Mutating a nanobody against ribosomal protein bS16

The target is the bacterial small ribosomal subunit protein bS16: MVVIRMARGGAKKRPFYHIVVADSRSRRDGRFIERLGFYNPIGAVAELRIDKERAAYWLSQGAQPSDTVAGFLKKEGVSKTGVASV

The starting nanobody and first parent, numbered sequentially rather than by an antibody scheme, is: EVQLVESGGGLVQPGRSLTLSCAASGFPVSTYIMGWYRQAPGKQRELVAAIIDDLTFYIDSVRGRFTISRDNAKNSIYLQMNSLRPEDTALYYCARGDLISGTGRLEHYWGQGTQVTVSS

Structure prediction before any mutation:
């Protein structure tokens, strides 16, 4: 099953999360199919980026987002049918 | 209505432990980035720990001593604080991170805070 999920990335002292498309059987922080973006919790302002068009494509192919990623995609107007203006 | 209610703070001696709780209402904690922040007197609020899906993050000064966890059935998050030090003294806040659509930035909903004081 193809999923869209967070994976730990970055250096040990500067951690952040990648948003990746992966096989659900793969290790969370290991191999993935495509990187869609990132979440950086550190700094004055937390930052989250996601490639909306690539996310919509993978949703159209049946990829299953985690609960938190699904929330971000909904907030940004991303669905399996495309990217809506928000 | 979104609410975050922290509890579990107190006055403790160095080396002791406390568990902070945050009860959330109006949203499921499992679908948001949830975190603990703290603010010491005269300092800016700083992130302490965060949880997203199955992943946890800690700042260096607390790694190995603090543990964030989530209980979806109770719609709550927790911060287990072991080996407390005087420099951990602060007002501790539970936070929900919200994406501001179209900006790539997050804003936070805060609770009222719970005071932790570590003193001899």
């Amino acid at each position: 099953m193809v999923v869209i999920r967070m994976a730990r990335g970055g250096a040990k002292k500067r951690p952040f999360y990648h948003i990746v498309v992966a096989d659900s059987r793969s290790r969370r922080d290991g191999r993935f199919i495509e990187r869609l973006g990132f979440y950086n919790p550190i700094g004055a302002v937390a930052e989250l980026r996601i490639d909306k068009e690539r996310a919509a494509y993978w949703l159209s192919q049946g990829a299953q987002p985690s609960d938190t990623v699904a929330g971000f995609l909904k907030k940004e107007g991303v669905s399996k049918t495309g990217v809506a203006s928000v | 209505e979104v609410q975050l209610v922290e509890s579990g703070g107190g006055l403790v001696q160095p080396g002791r432990s406390l568990t902070l709780s945050c009860a959330a209402s109006g949203f499921p904690v499992s679908t948001y980035i949830m975190g603990w922040y703290r603010q010491a007197p005269g300092k800016q609020r700083e992130l302490v720990a965060a949880i997203i899906d199955d992943l946890t993050f800690y700042i260096d000064s607390v790694r190995g001593r603090f543990t964030i966890s989530r209980d979806n059935a109770k719609n709550s998050i927790y911060l287990q604080m072991n080996s407390l030090r005087p420099e951990d003294t602060a007002l501790y806040y539970c936070a929900r991170g919200d994406l501001i659509s179209g900006t790539g930035r997050l804003e936070h909903y805060w609770g009222q805070g719970t005071q932790v004081t570590v003193s001899s």

All structures and effects described here are predictions from models, and none has been checked by experiment.

Problem: What does L55T, in the binder's CDR2, do to binding?

Solution: It is predicted to impair binding, so the parent stays. Binder L55 lies against target M6, A7, Y17 and R28. Threonine keeps Y17, meets R8 and hydrogen bonds to R28, but gives up M6 and A7. The polar contact probably does not repay the lost nonpolar packing.

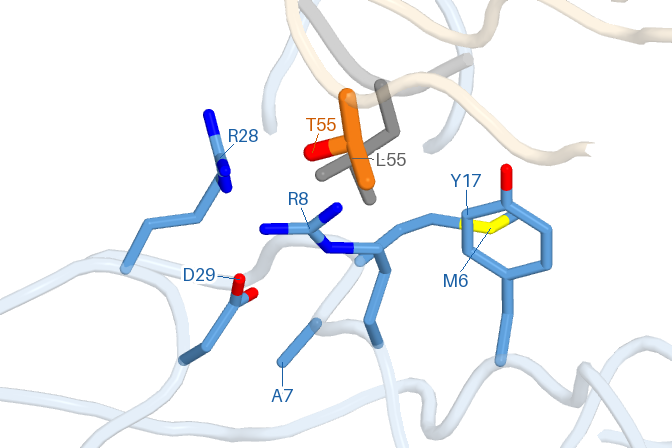
L55T near target M6, A7, R8, Y17 and R28, with the old side chain gray, the new one orange and target residues blue. In every panel, a dashed line is a polar contact in that particular model; the discussion ignores those that don't recur across predictions.

Problem: How does G97T, in CDR3, compare with the parent?

Solution: Predicted affinity increases, and this variant becomes the parent. The glycine has no stable contact, and threonine only grazes target F72, while binder R105 leaves target V45 and binder L106 loses its backbone hydrogen bond to target A46. These contacts do not explain the gain; threonine may make the loop less flexible.

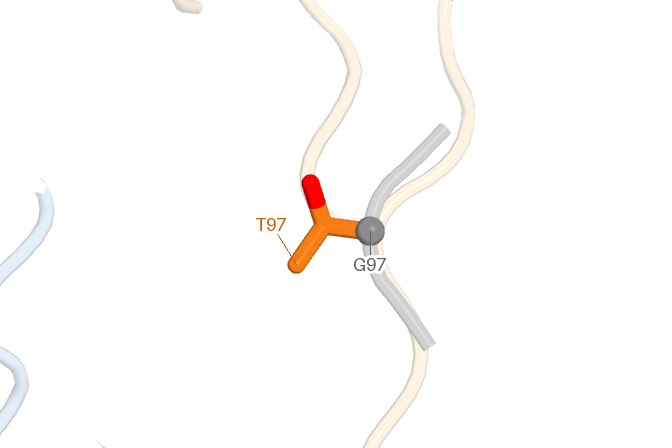
G97T in the binder, with no target residue near enough to be drawn.

Problem: What happens when F57D in CDR2 is combined with G104A in CDR3?

Solution: The pair is expected to enhance affinity, and both are carried forward. Binder F57 rests on target P15 and I42. Aspartate keeps P15 and adds a salt bridge to target R8 and a hydrogen bond to target Y17, a plausible match for this basic patch. Binder A104 retains the backbone hydrogen bond with target L48 and adds packing against target R49. Neither mutation is tested alone, so the credit cannot be divided.

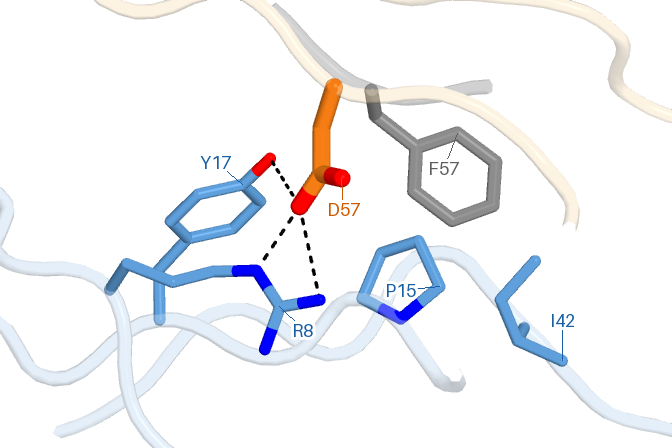
F57D with target R8, P15, Y17 and I42.

Problem: What is the effect of L99Q in CDR3?

Solution: It is expected to reduce affinity and is not kept. Binder L99 nestles against target L48, F72 and E76. Glutamine trades that packing for a hydrogen bond to the target L48 backbone. A surface built partly of leucine and phenylalanine likely suits a hydrocarbon side chain better than an amide.

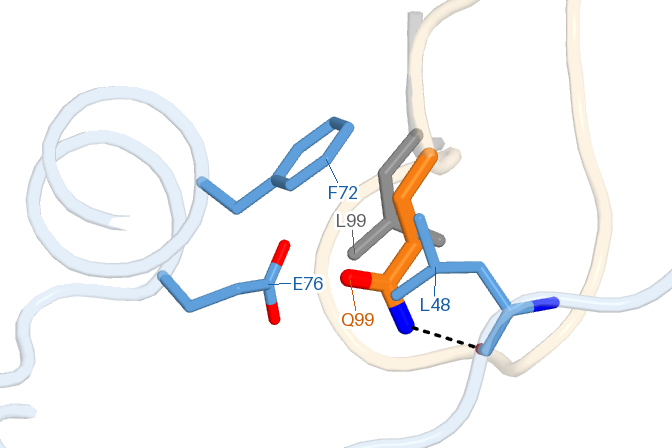
L99Q beside target L48, F72 and E76.

Problem: How does the CDR3 charge reversal D98K fare?

Solution: It is predicted to be strongly deleterious, and the parent is unchanged. Binder D98 forms a salt bridge with target K75, whereas the variant cannot be placed reliably on the target. Lysine would face another lysine, presumably turning attraction into repulsion.

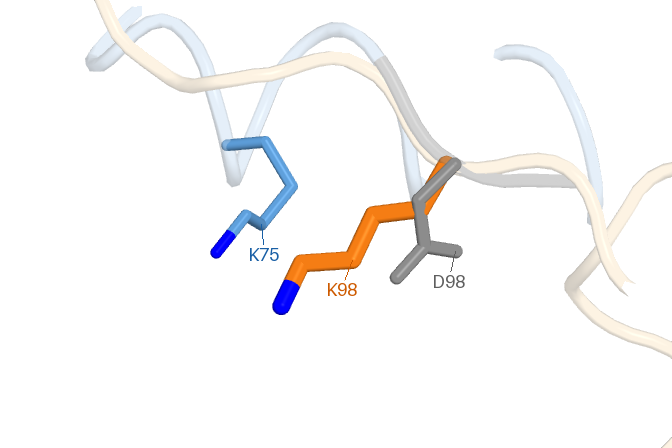
D98K and target K75.

Problem: What follows from making S101H and G102K together in CDR3?

Solution: Predicted affinity decreases sharply, so both are dropped. Binder S101 touches target K75 and hydrogen bonds to its backbone and to target E76; histidine keeps only the backbone bond. The backbone of binder G102 also bonds to target E76, but lysine loses this and merely brushes target V86. The loop may have little room for large side chains, though either mutation could be responsible.

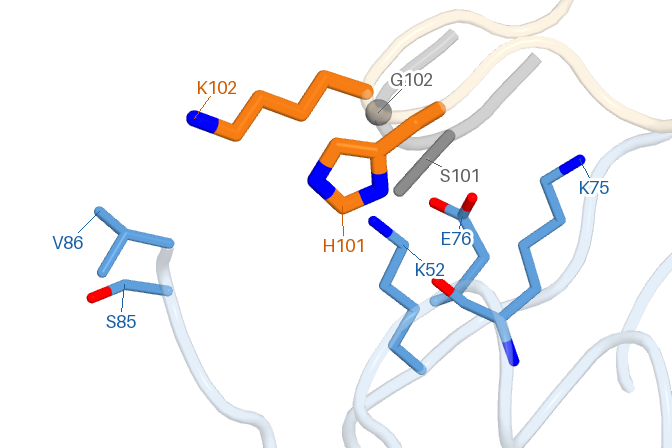
S101H and G102K among target K52, K75, E76, S85 and V86.

Problem: And what about S101A on its own?

Solution: This mutation is predicted to improve binding and joins the parent. Alanine gives up the serine's hydrogen bonds to target K75 and E76 and only lightly touches those residues and V86, while binder A104 gains packing on target E47. The contacts offer no clear explanation. Perhaps the serine's bonds are worth little in competition with water, and a methyl group favors a useful loop shape.

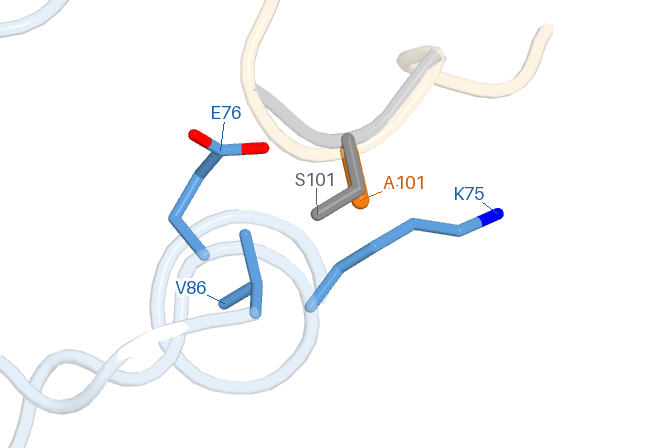
S101A with target K75, E76 and V86.

Problem: How does a variant with L55I in CDR2 and L106F in CDR3 behave?

Solution: It is expected to reduce affinity greatly and is set aside. Isoleucine keeps the leucine's contacts with target M6, Y17 and R28 and adds R8. Phenylalanine likewise keeps target Y39, A46, E47 and L48 and adds F72. However, binder D98 loses its salt bridge to target K75, and binder A104 its backbone bond to target L48. CDR3 appears to shift, although this variant cannot separate the two mutations.

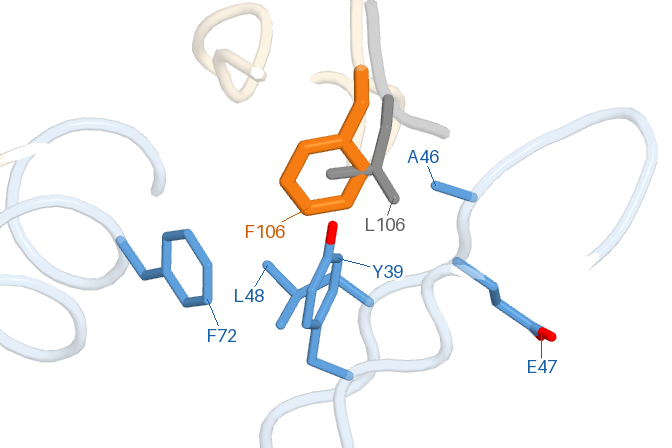
L106F against target Y39, A46, E47, L48 and F72.

Problem: What comes of pairing D98K with L106R, both in CDR3?

Solution: The pair is predicted to impair binding severely, and neither is kept. No dependable bound structure emerges. Lysine would remove the salt bridge to target K75, and arginine would put a charge where leucine lies on target Y39, A46, E47 and L48. Since D98K alone has a similar effect, this says little about the arginine except that it brings no rescue.

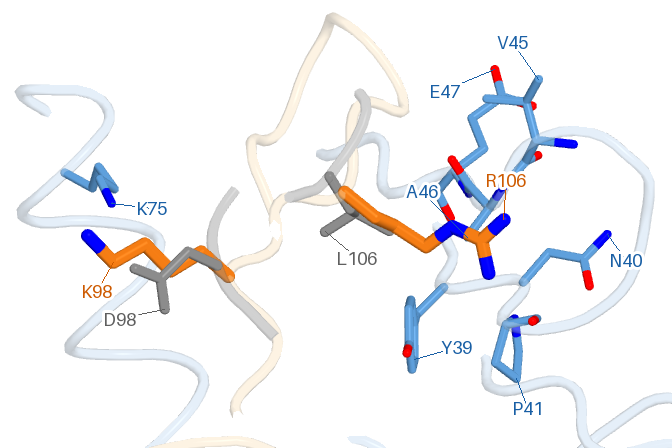
D98K and L106R overlaid on the parent's pose, near target Y39, A46, E47 and K75.

Problem: Does I100K, in CDR3, change binding?

Solution: Predicted affinity decreases, so isoleucine stays. Both side chains only skim target E76, and lysine forms no salt bridge with it. Binder A104 loses its packing on target E47 and its backbone bond to target L48, which suggests an indirect effect through the loop.

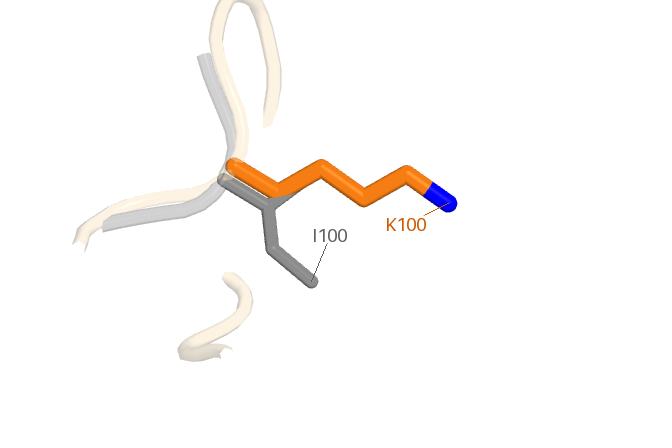
I100K in the binder, with no target residue within drawing range.

Problem: What does I52N do in CDR2?

Solution: It is predicted to be highly deleterious and is discarded. Binder I52 sits among target M6, Y17, Y39 and T68, and with asparagine the model finds no convincing binding arrangement. Burying an amide in this largely nonpolar patch probably costs its bonds to water without replacing them.

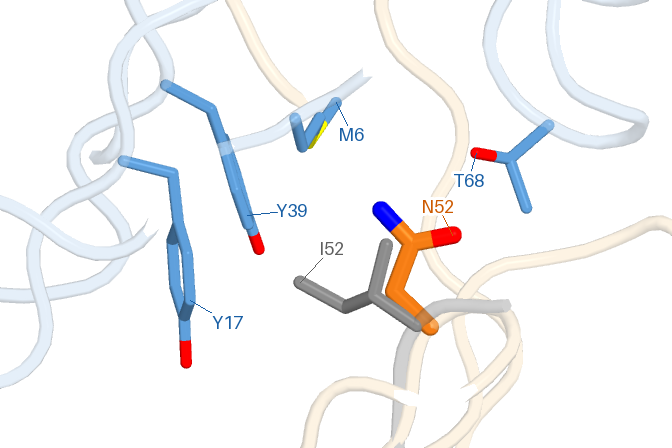
I52N overlaid on the parent's pose, with target M6, Y17, Y39 and T68.

Problem: How does T31Y, in CDR1, affect the design?

Solution: It is expected to reduce affinity, leaving the parent in place. Binder T31 makes only glancing contact with target D67 and T68, while tyrosine packs against D67. The contacts do not account for the loss, though covering a carboxylate with a ring may hinder its hydration.

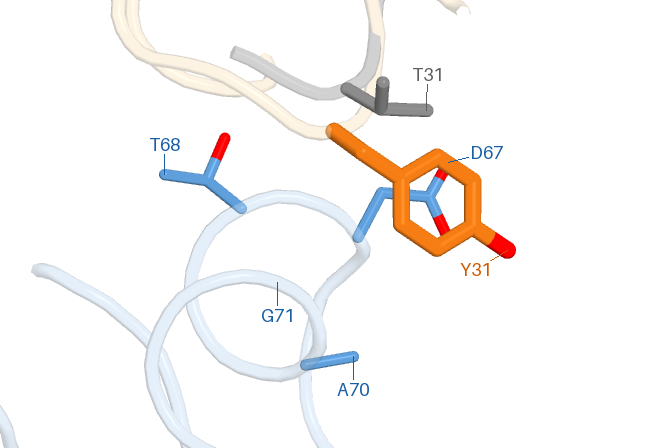
T31Y beside target D67, T68, A70 and G71.

Problem: What is the result of T97Y in CDR3?

Solution: Predicted affinity decreases steeply, and threonine is retained. Tyrosine turns a marginal contact with target Y39 into real packing, but binder framework residue L47 leaves target P41 and I42, and binder D98 loses its salt bridge to target K75. The position seems to accommodate a small side chain, whereas a ring may push its surroundings apart.

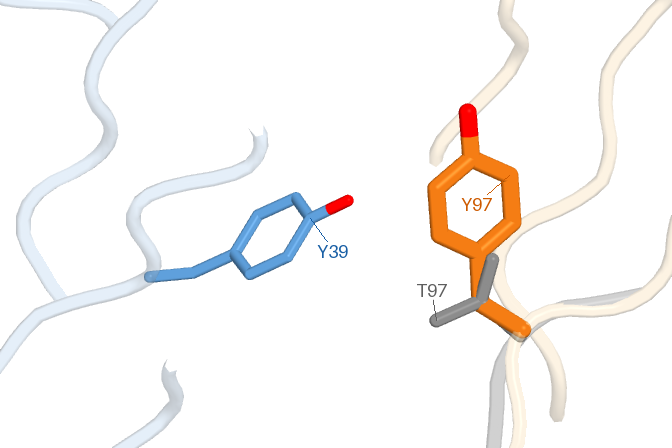
T97Y and target Y39.

Problem: How does L99E, also in CDR3, turn out?

Solution: It is predicted to impair binding greatly, so leucine remains. The leucine's packing on target L48, F72 and E76 gives way to a complex too uncertain to interpret. Glutamate would bring a charge to nonpolar residues and sit near the acidic E76, which may be why it costs more than neutral glutamine.

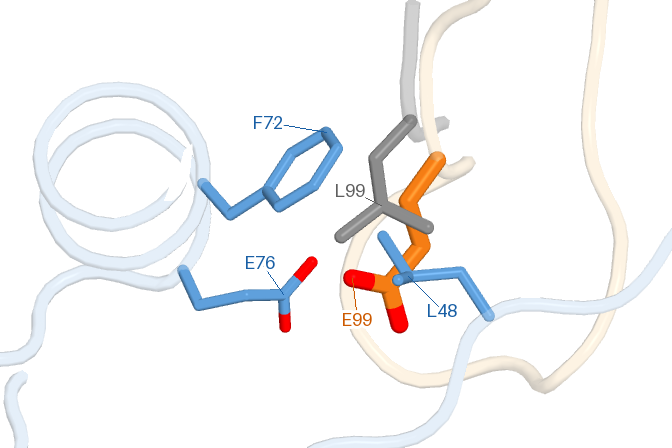
L99E with target L48, F72 and E76.

Problem: What happens with T31D in CDR1?

Solution: It is expected to reduce affinity markedly and is not adopted. Binder T31 lies at the fringe of target D67 and T68, and the aspartate variant has no trustworthy docked position. Repulsion from D67 is a likely cause. Together with the tyrosine result, this suggests that a small, neutral residue suits the spot.

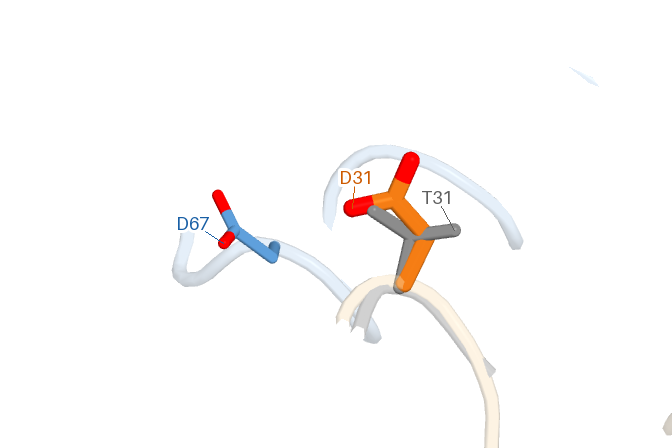
T31D overlaid on the parent's pose, next to target D67.

Problem: What do Y32H in CDR1 and I52V in CDR2 do together?

Solution: They are predicted to be roughly neutral, and the parent stays. Histidine, like tyrosine, scarcely reaches target T68. Valine keeps the isoleucine's contacts with target M6, Y17, Y39 and T68, although binder L99 loses target F72. Unlike asparagine, valine preserves a branched, nonpolar side chain, which seems sufficient at least in this pairing.

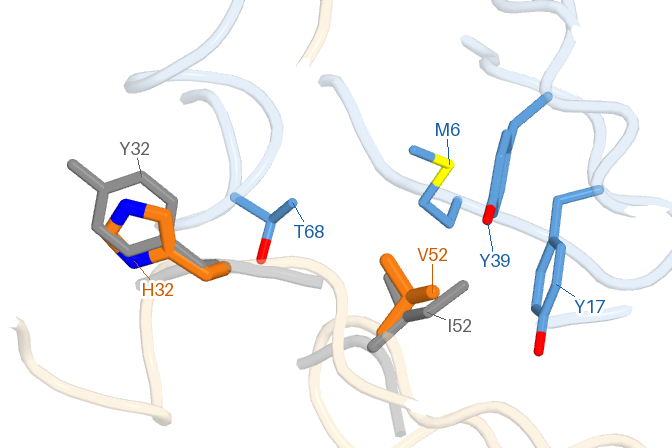
I52V and Y32H with target M6, Y17, Y39 and T68.

Problem: How does L106F fare alone?

Solution: It is predicted to be strongly deleterious, so leucine is kept. The ring retains target Y39, A46 and L48 and gains F72, but loses E47. Once again, binder D98 loses its salt bridge to target K75 and binder A104 its backbone bond to target L48. L106F is thus enough to produce these changes without L55I, probably because its bulk displaces CDR3.

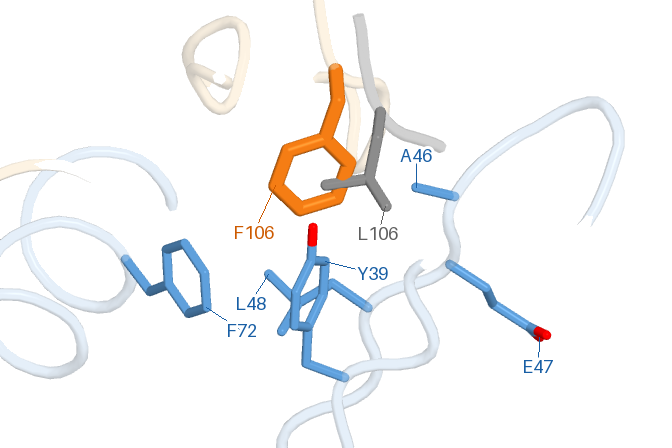
L106F alone, with target Y39, A46, E47, L48 and F72.

Problem: What is the effect of A101G in CDR3?

Solution: It is predicted to impair binding, and alanine stays. Both residues have only faint contact with target K75, E76 and V86, but with glycine, binder A104 loses its packing on target E47 and its backbone bond to target L48. Removing the methyl group may leave the loop too mobile.

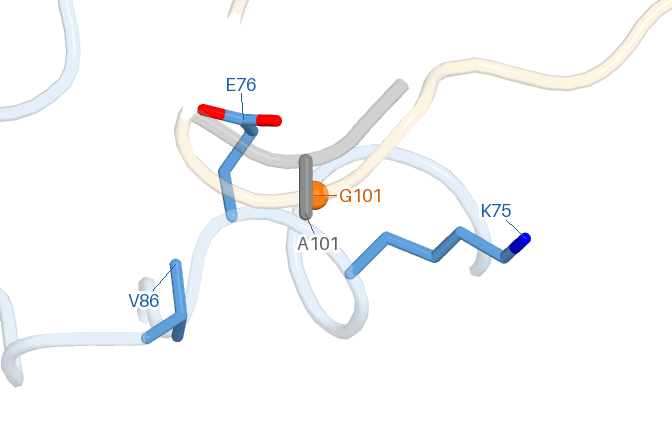
A101G near target K75, E76 and V86.

The best design carries F57D, G97T, S101A and G104A. It is predicted to bind far better than the starting nanobody, with moderate confidence in the modelled interface. Its sequence is: EVQLVESGGGLVQPGRSLTLSCAASGFPVSTYIMGWYRQAPGKQRELVAAIIDDLTDYIDSVRGRFTISRDNAKNSIYLQMNSLRPEDTALYYCARTDLIAGTARLEHYWGQGTQVTVSS

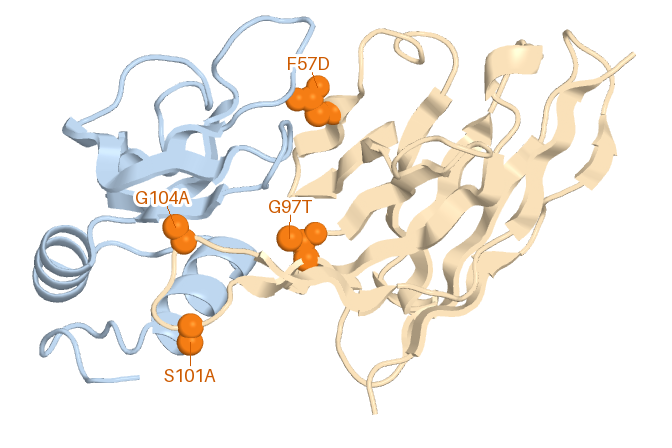
The final complex, with the target pale blue, the binder pale orange and the side chains that differ from the start as orange spheres.

Against this target, the predictions favor medium-sized aliphatic side chains at the main packing sites. Binder position 52 suits isoleucine, or perhaps valine, against target M6, Y17, Y39 and T68. Leucine is favored at binder 55 against target M6, Y17 and R28, at binder 99 against target L48 and F72, and at binder 106 against target Y39 and A46 to L48. Around these, they favor acids facing the target's basic residues: binder D98 opposite K75, and binder D57 opposite R8, although the latter's benefit is seen only together with G104A.

In CDR3, the predictions favor threonine at 97, alanine at 101 and an intact backbone hydrogen bond from binder 104 to target L48. They disfavor polar replacements at binder 52, 55 and 99, lysine at 98 or 100, aspartate at 31, and aromatic rings at 31, 97 or 106, even where the ring adds packing against the target.